Researcher: This site mixes oily helix surfaces with acidic side chains and loops, so a binder must cover hydrophobic groups without stranding charges away from water. The target is an antitoxin Xre/MbcA/ParS-like toxin-binding domain-containing protein from Nocardioides.

Its sequence: MTGGQVHEMAEVVGPFWSEARAVAALGVSAETVASRRDSGTILALPTNDGVLVYPVDQFQKVGGGGDDVEVKPALLPFLRALRGFDPWAVAVLLHTPAPELDGATPLGWLSDGGAPDTLTRLGEVVAREWASSGPPSVGH

The starting nanobody: QVQLVESGGALVQPGGSLRLSCAASGFISIALALRWYRQAPGKEREWVAGMKVFNGATSYEDSVKGRFTISRDDARNTVYLQMNSLKPEDTAVYYCNVLSFRSYWGQGTQVTVSS

Predicted starting complex, target first:
């Protein structure tokens, strides 16, 4: 059963935006969004047909009362540390309670005012663990 | 905290079959990968089989392909390893492994294949 598990992950990870919606909301070019995917500064998830979708929970409103959004700045070091690993695994992890975060999810930790450095260190630990895992790994 | 308990290890004759189980208990966390490892006496622990949870993709170490099958029962929070056509070289302690933020390991179950 290949590809059939994306529905279950989508319930955990969603909601999502299309690339066109993400580009519009970020207020940048599609080329800039592509550059951010390559550098690990935005999370994009391939669907079964190869179309990219963008988990909305990574975004926050830009300060100053406009309608534009940005990727949560406190999330960026975590995303960079996990660059190159399976993006669905990274997305699911953002919604997974962690003992290192006192039982909060990474996203909940940040929204509750938790120290960003704690999340950054967790990302570094996860990157090492995932890089050392045998097949199937969530990396490489 | 996740706890993993393997069961189903036994003494079997060459050519026999065995199904190992790995029951997960504790908090319900989203596992990213489910894996089986084994360790024969005097050898390093080696990976045997794995499954990515989010797409169901399975993979196997070459010496077990076609003989072993990993599967799961989400309702029971249980991972299985069906082992067919067992050989003496399959003799080992078999360990369940669940990957999330880190690896979680069970304590192992002994499989012995001997005539």
């Amino acid at each position: 059963m290949t590809g059939g598990q994306v529905h279950e992950m989508a319930e955990v990870v969603g909601p999502f935006w299309s690339e066109a919606r993400a580009v519009a909301a970020l207020g940048v070019s599609a080329e800039t969004v592509a550059s951010r995917r390559d550098s690990g500064t935005i999370l994009a998830l391939p669907t079964n047909d190869g179309v990219l979708v963008y988990p909305v929970d990574q975004f926050q409103k830009v300060g100053g009362g406009g309608d534009d959004v940005e990727v949560k700045p406190a999330l960026l070091p975590f995303l960079r540390a996990l660059r190159g690993f399976d993006p669905w695994a990274v997305a699911v992890l953002l919604h997974t309670p962690a003992p290192e975060l006192d039982g909060a999810t990474p996203l909940g930790w940040l929204s509750d005012g938790g120290a960003p450095d704690t999340l950054t260190r967790l990302g570094e630990v996860v990157a090492r663990e995932w890089a050392s895992s045998g097949p199937p790994s969530v990396g490489h | 905290q996740v706890q993993l308990v393997e069961s189903g290890g036994a003494l079997v004759q060459p050519g026999g079959s065995l199904r190992l189980s790995c029951a997960a208990s504790g908090f319900i966390s989203i596992a990213l990968a489910l894996r089986w490892y084994r360790q024969a006496p005097g050898k390093e622990r080696e990976w045997v089989a794995g499954m990515k949870v989010f797409n169901g993709a399975t993979s196997y170490e070459d010496s077990v392909k076609g003989r072993f099958t990993i599967s799961r029962d989400d309702a029971r929070n249980t991972v299985y390893l069906q082992m067919n056509s067992l050989k003496p070289e399959d003799t080992a302690v078999y360990y369940c492994n669940v990957l999330s933020f880190r690896s979680y390991w069970g304590q192992g179950t002994q499989v012995t294949v001997s005539s």

Modeller: Every structure and binding effect here is a computer prediction, not a measurement. Substitutions are all in the binder, and each variant is compared with the baseline, the best design so far.

Researcher: Phe54 in CDR2 rests against target Met9, Asp86, Trp88 and Ala89. What is the net effect of Phe54 to Tyr?

Modeller: A predicted gain in binding, so Tyr54 enters the baseline. The ring keeps those contacts and adds a hydrogen bond to Asp86, the likely source of the gain.

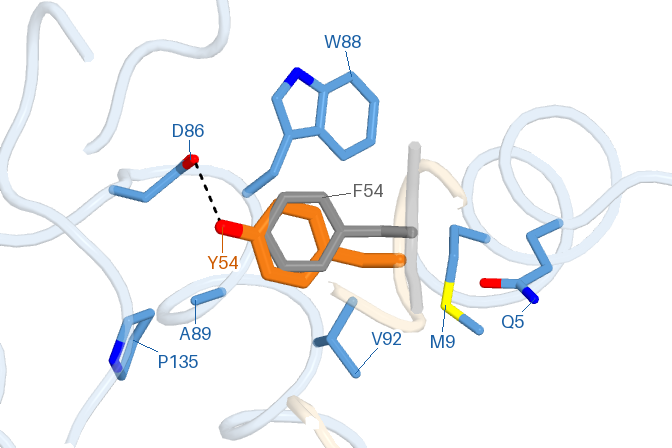
Phe54 to Tyr, with the old side chain gray, the new orange, and target residues including Asp86 and Trp88 blue. Each close-up shows one of several predicted models, with close polar atoms joined by dashes; the text counts only contacts that most of the models share.

Researcher: Ile28 in CDR1 has no steady target contact. Is Ile28 to Thr likely to be harmful?

Modeller: No, it is predicted to be neutral, and the baseline stays. Threonine only grazes target Pro97, and a new contact between binder Leu99 and target Val138 brings no evident benefit.

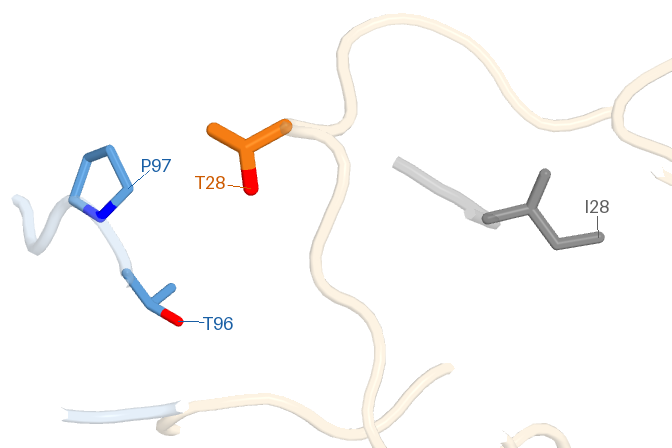
Ile28 to Thr near target Thr96 and Pro97, with the old binder overlaid on the new pose.

Researcher: In CDR1, Ser29 brushes target Met9, while Arg35 lies against target Ser133 and hydrogen-bonds to its backbone and side chain. What is your verdict on Ser29 to Leu with Arg35 to Gln?

Modeller: Neutral; predicted binding is flat, and neither is kept. The pose shifts, Leu29 finds no steady partner, and Gln35 skims target Ser133, Gly134 and Pro135. The arginine's bonds seem dispensable in this combination.

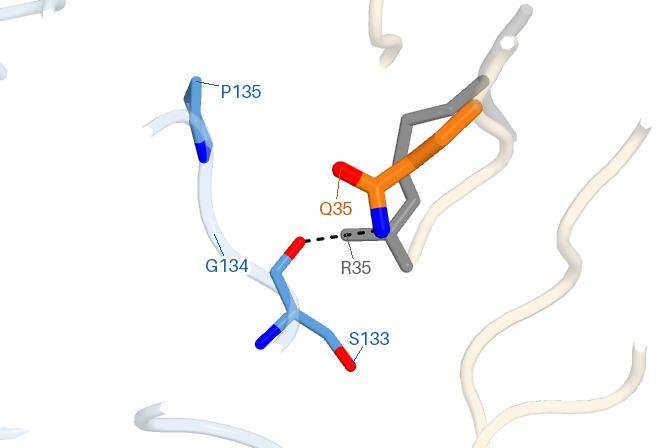
Arg35 to Gln beside target Ser133, Gly134 and Pro135.

Researcher: What is the net effect of Ser29 to Pro, given that same light touch on target Met9?

Modeller: None is predicted, so serine stays. Proline makes no lasting contact, suggesting this position contributes little.

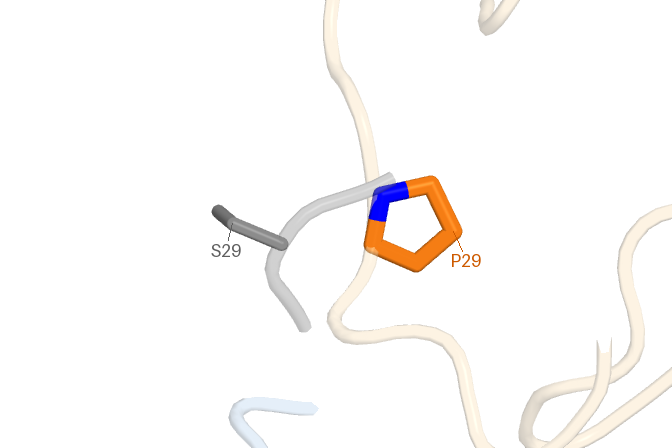
Ser29 to Pro, with the old binder overlaid on the new pose and no target residue nearby.

Researcher: Arg102 in CDR3 forms a salt bridge with target Glu100 and leans on Glu129. Would Arg102 to Gln hurt?

Modeller: Yes, severely in the prediction, and it is dropped. The variant cannot be placed reliably on the target. Probably these two acidic residues favour a positive partner, which glutamine cannot supply.

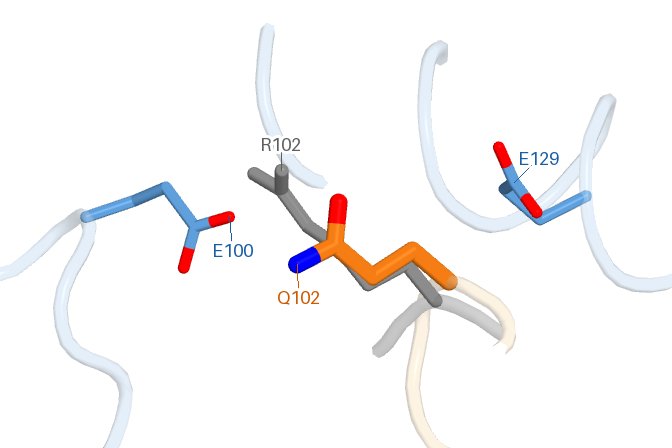
Arg102 to Gln, overlaid on the earlier pose beside target Glu100 and Glu129.

Researcher: Tyr54 contacts target Met9, Trp88 and Ala89 and hydrogen-bonds to Asp86. How do you judge Tyr54 to Gln?

Modeller: Very unfavourable; computed binding falls sharply, and tyrosine stays. No dependable pose emerges. Glutamine can hydrogen-bond, but presumably cannot replace the ring's broad packing surface.

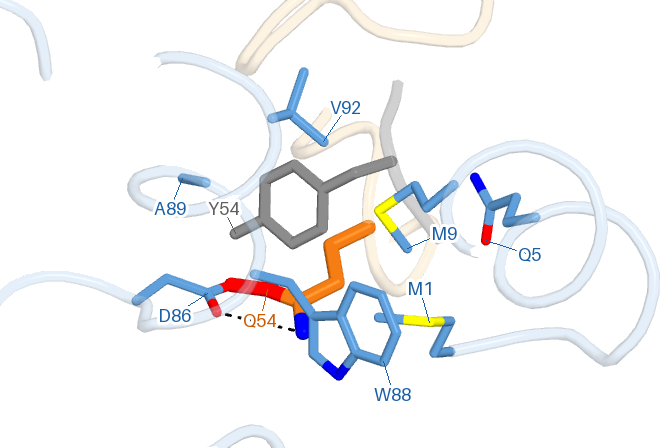
Tyr54 to Gln with target Met9, Asp86, Trp88 and Ala89.

Researcher: Arg35 bonds to target Ser133, and Leu99 in CDR3 sits against target Trp130. What is the net effect of Arg35 to Leu with Leu99 to Ile?

Modeller: A predicted loss, so neither is kept. Leu35 hardly reaches Ser133, Ile99 meets Ser133 instead of Trp130, and binder Arg102 loses its packing against target Glu129. Either substitution could be responsible.

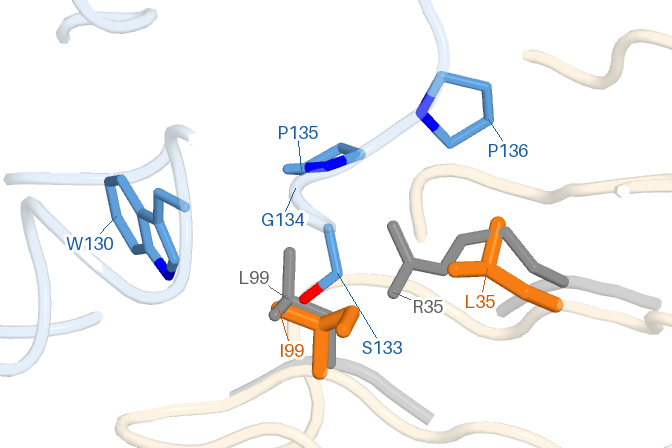
Arg35 to Leu and Leu99 to Ile near target Trp130 and Ser133.

Researcher: Phe101 in CDR3 nestles among target Leu93, Thr96, Ala98, Pro106, Leu122 and Val126. Is Phe101 to Asn likely to harm binding?

Modeller: Yes, a large loss is predicted, and the baseline stands. The variant has no trustworthy pose. A small polar amide is probably a poor filling for this mostly hydrophobic pocket.

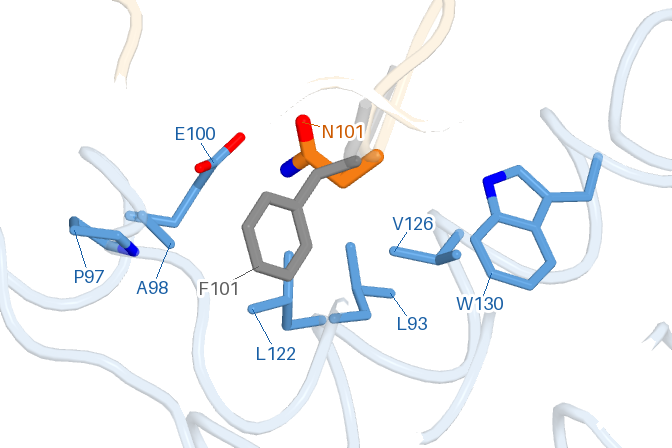
Phe101 to Asn, overlaid on the earlier pose among target Leu93, Leu122 and Val126.

Researcher: Ala33 in CDR1 makes no consistent target contact. What verdict would you give Ala33 to Phe?

Modeller: Very favourable; predicted binding rises greatly, and Phe33 joins the baseline. The ring reaches target Ala89, Trp130 and Val138, plausibly covering hydrophobic surface that alanine leaves open. Binder Ile30 also gains contact with target Pro97, and binder Trp47 with target Pro136.

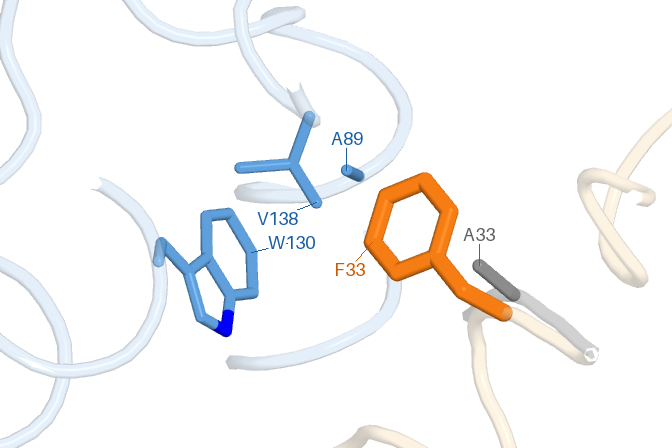
Ala33 to Phe with target Ala89, Trp130 and Val138.

Researcher: Its neighbour Leu32 presses against target Ala89, Val92, Leu93 and Trp130. What does Leu32 to Asp do overall?

Modeller: It causes a large predicted loss and is discarded. Aspartate only skims those residues, the pose shifts, and binder Ile30 leaves target Thr96 and Pro97. Burying a charge on this oily patch is probably too costly.

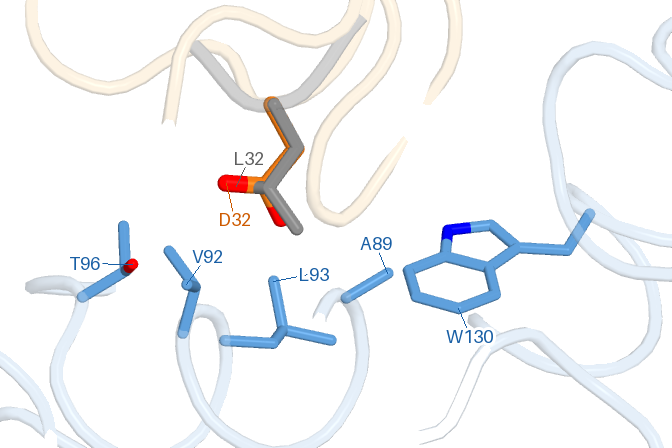
Leu32 to Asp with target Ala89, Val92, Leu93 and Trp130.

Researcher: Ile28 still lacks a steady partner. Would Ile28 to Phe be harmful?

Modeller: No, it is expected to be neutral, and isoleucine stays. The ring finds no partner either, so bulk seems unhelpful here. Binder Arg35 loses a hydrogen bond to target Ser133 at no apparent cost.

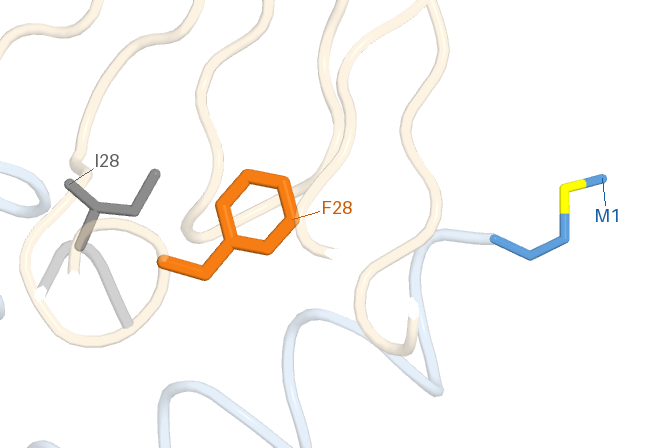
Ile28 to Phe near target Met1.

Researcher: Leu99 lies against target Trp130. What is your verdict on Leu99 to Pro?

Modeller: Strongly unfavourable; modelled binding drops steeply, so leucine remains. Proline just grazes target Glu129 and Trp130, and the pose shifts. Binder Ser103 gains a hydrogen bond to Glu129, but binder Ile30 loses target Thr96 and Pro97. Proline may both reduce packing and distort CDR3.

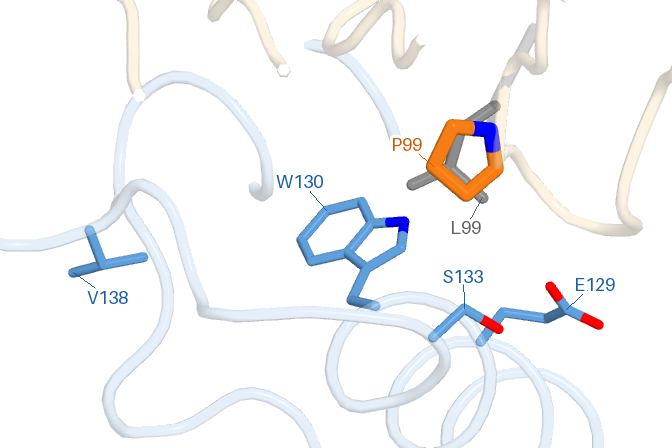
Leu99 to Pro beside target Glu129 and Trp130.

Researcher: Tyr54 now touches target Val92 as well as Met9, Asp86, Trp88 and Ala89. What is the net effect of Tyr54 to Leu?

Modeller: A large computed loss, so tyrosine is retained. Leucine keeps Met9, Trp88 and Ala89 but loses Val92 and Asp86, hydrogen bond included. The pose shifts, costing binder Ile30, Phe33 and Trp47 contacts too. Hydrophobicity alone appears insufficient here.

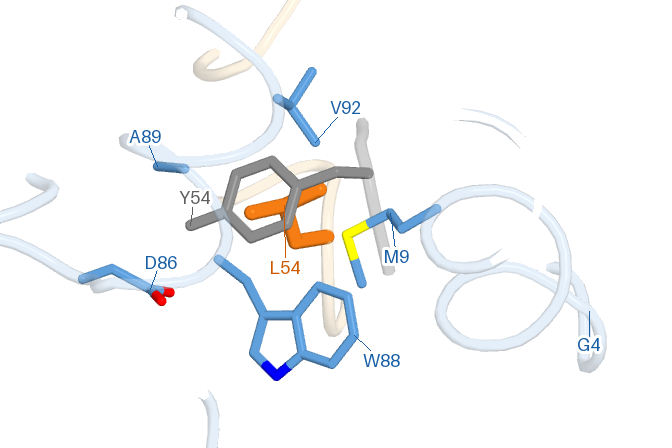
Tyr54 to Leu with target Met9, Asp86, Trp88 and Val92.

Researcher: Phe101 occupies the target pocket that includes Leu93, Leu122 and Val126. Is Phe101 to Leu likely to hurt?

Modeller: Yes, predicted binding is far weaker, and phenylalanine stays. Leucine touches target Leu93, Thr96 and Ala98 but misses Pro106, Leu122 and Val126, so it is probably too short. Binder Ile30 and Leu32 also lose contacts, and new ones from binder Phe33 and Tyr54 do not compensate.

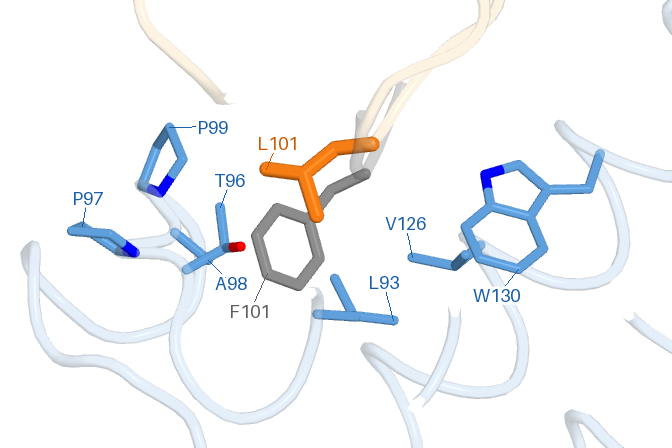
Phe101 to Leu among target Leu93, Thr96, Ala98 and Val126.

Researcher: Asn55 in CDR2 lightly touches target Gly4 and Met9. How do you judge Asn55 to Ser?

Modeller: Neutral; expected binding is level, and the baseline holds. Serine settles against Met9 while binder Tyr54 loses packing against target Asp86, possibly an even trade.

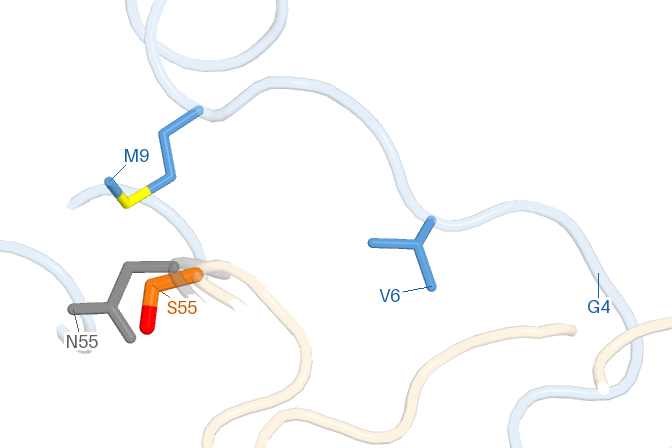
Asn55 to Ser near target Gly4, Val6 and Met9.

Researcher: In CDR2, Lys52 forms a salt bridge with target Asp86, and Val53 brushes target Thr2 and Gly3. What is the net effect of Lys52 to Asn with Val53 to Gly?

Modeller: A predicted gain, and both enter the baseline. The pose shifts, with Asn52 grazing target Ser137 and Val138, and Gly53 grazing target Glu8. The salt bridge goes, binder Ile30 loses target Thr96 and Pro97, and binder Phe33 loses Val138. These contacts do not explain the gain, and neither substitution can be credited alone.

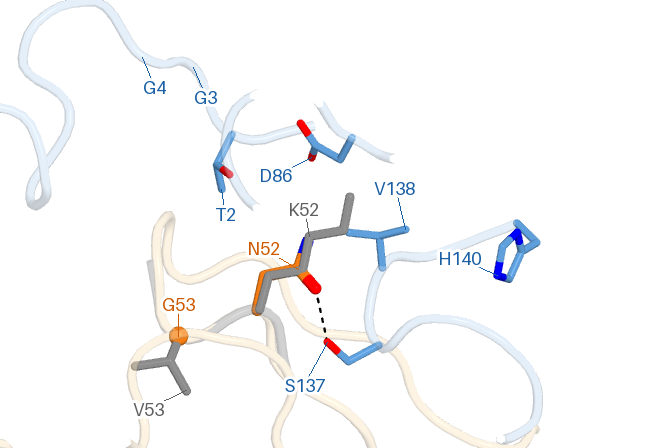
Lys52 to Asn and Val53 to Gly with target Thr2, Gly3, Asp86, Ser137 and Val138.

Researcher: Tyr54 now meets target His7, Met9, Trp88 and Ala89 and still bonds to Asp86. Ser103 in CDR3 makes a backbone hydrogen bond to target Glu129. Would Tyr54 to Phe with Ser103 to Tyr be harmful?

Modeller: Yes, the predicted loss is large, and neither is kept. Phe54 packs similarly but cannot bond to Asp86, while Tyr103 trades Glu129 for packing and a hydrogen bond at target Ser133. Binder Leu32 loses target Trp130, though binder Arg72 gains a bond to target Gln5. The earlier comparison at position 54 suggests the missing hydroxyl contributes, but Tyr103's share is unknown.

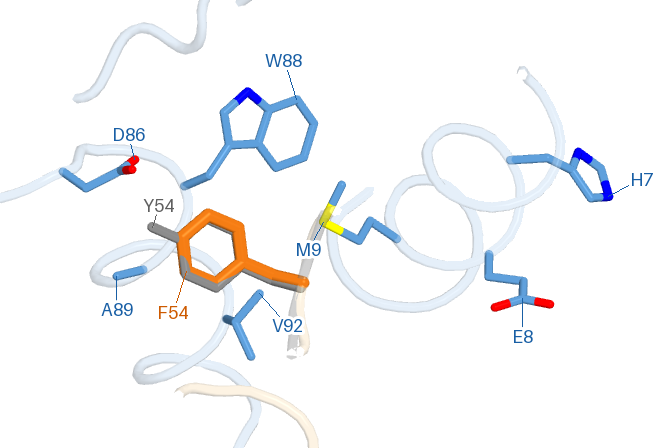
Tyr54 to Phe with target His7, Met9, Asp86 and Trp88.

Researcher: Which design comes out best overall?

Modeller: The one carrying Phe33, Asn52, Gly53 and Tyr54. It is predicted to bind far better than the start, with a confidently modelled interface.

Its sequence: QVQLVESGGALVQPGGSLRLSCAASGFISIALFLRWYRQAPGKEREWVAGMNGYNGATSYEDSVKGRFTISRDDARNTVYLQMNSLKPEDTAVYYCNVLSFRSYWGQGTQVTVSS

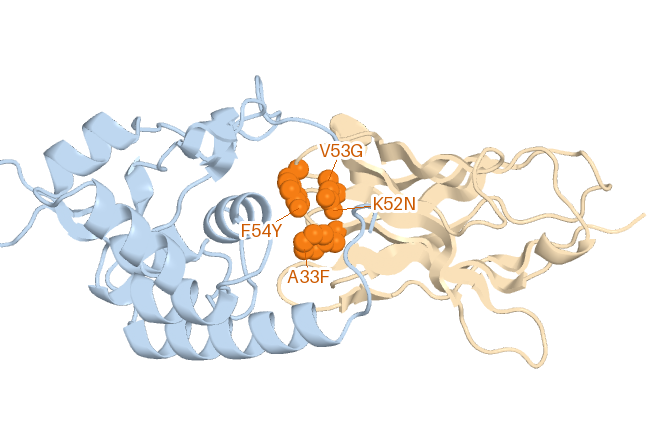
The final complex, with the target pale blue, the binder pale orange, and side chains that differ from the start as orange spheres.

Researcher: So what does this target want from a binder?

Modeller: The predictions favour a hydrophobic core, with binder Phe101 filling the pocket around target Leu122 and Val126, and binder Leu32, Phe33 and Leu99 covering target Trp130. Around it, they favour tyrosine at binder position 54, offering both a ring and a hydroxyl for target Asp86, and positively charged Arg102 facing target Glu100 and Glu129. Binder Asn52 and Gly53 are favoured as a pair, for unclear reasons.

They argue against a negative charge at binder position 32, proline at 99, smaller nonaromatic side chains at 54 or 101, and removing the charge at 102. The substitutions at the peripheral positions 28, 29 and 55 leave predicted binding about the same.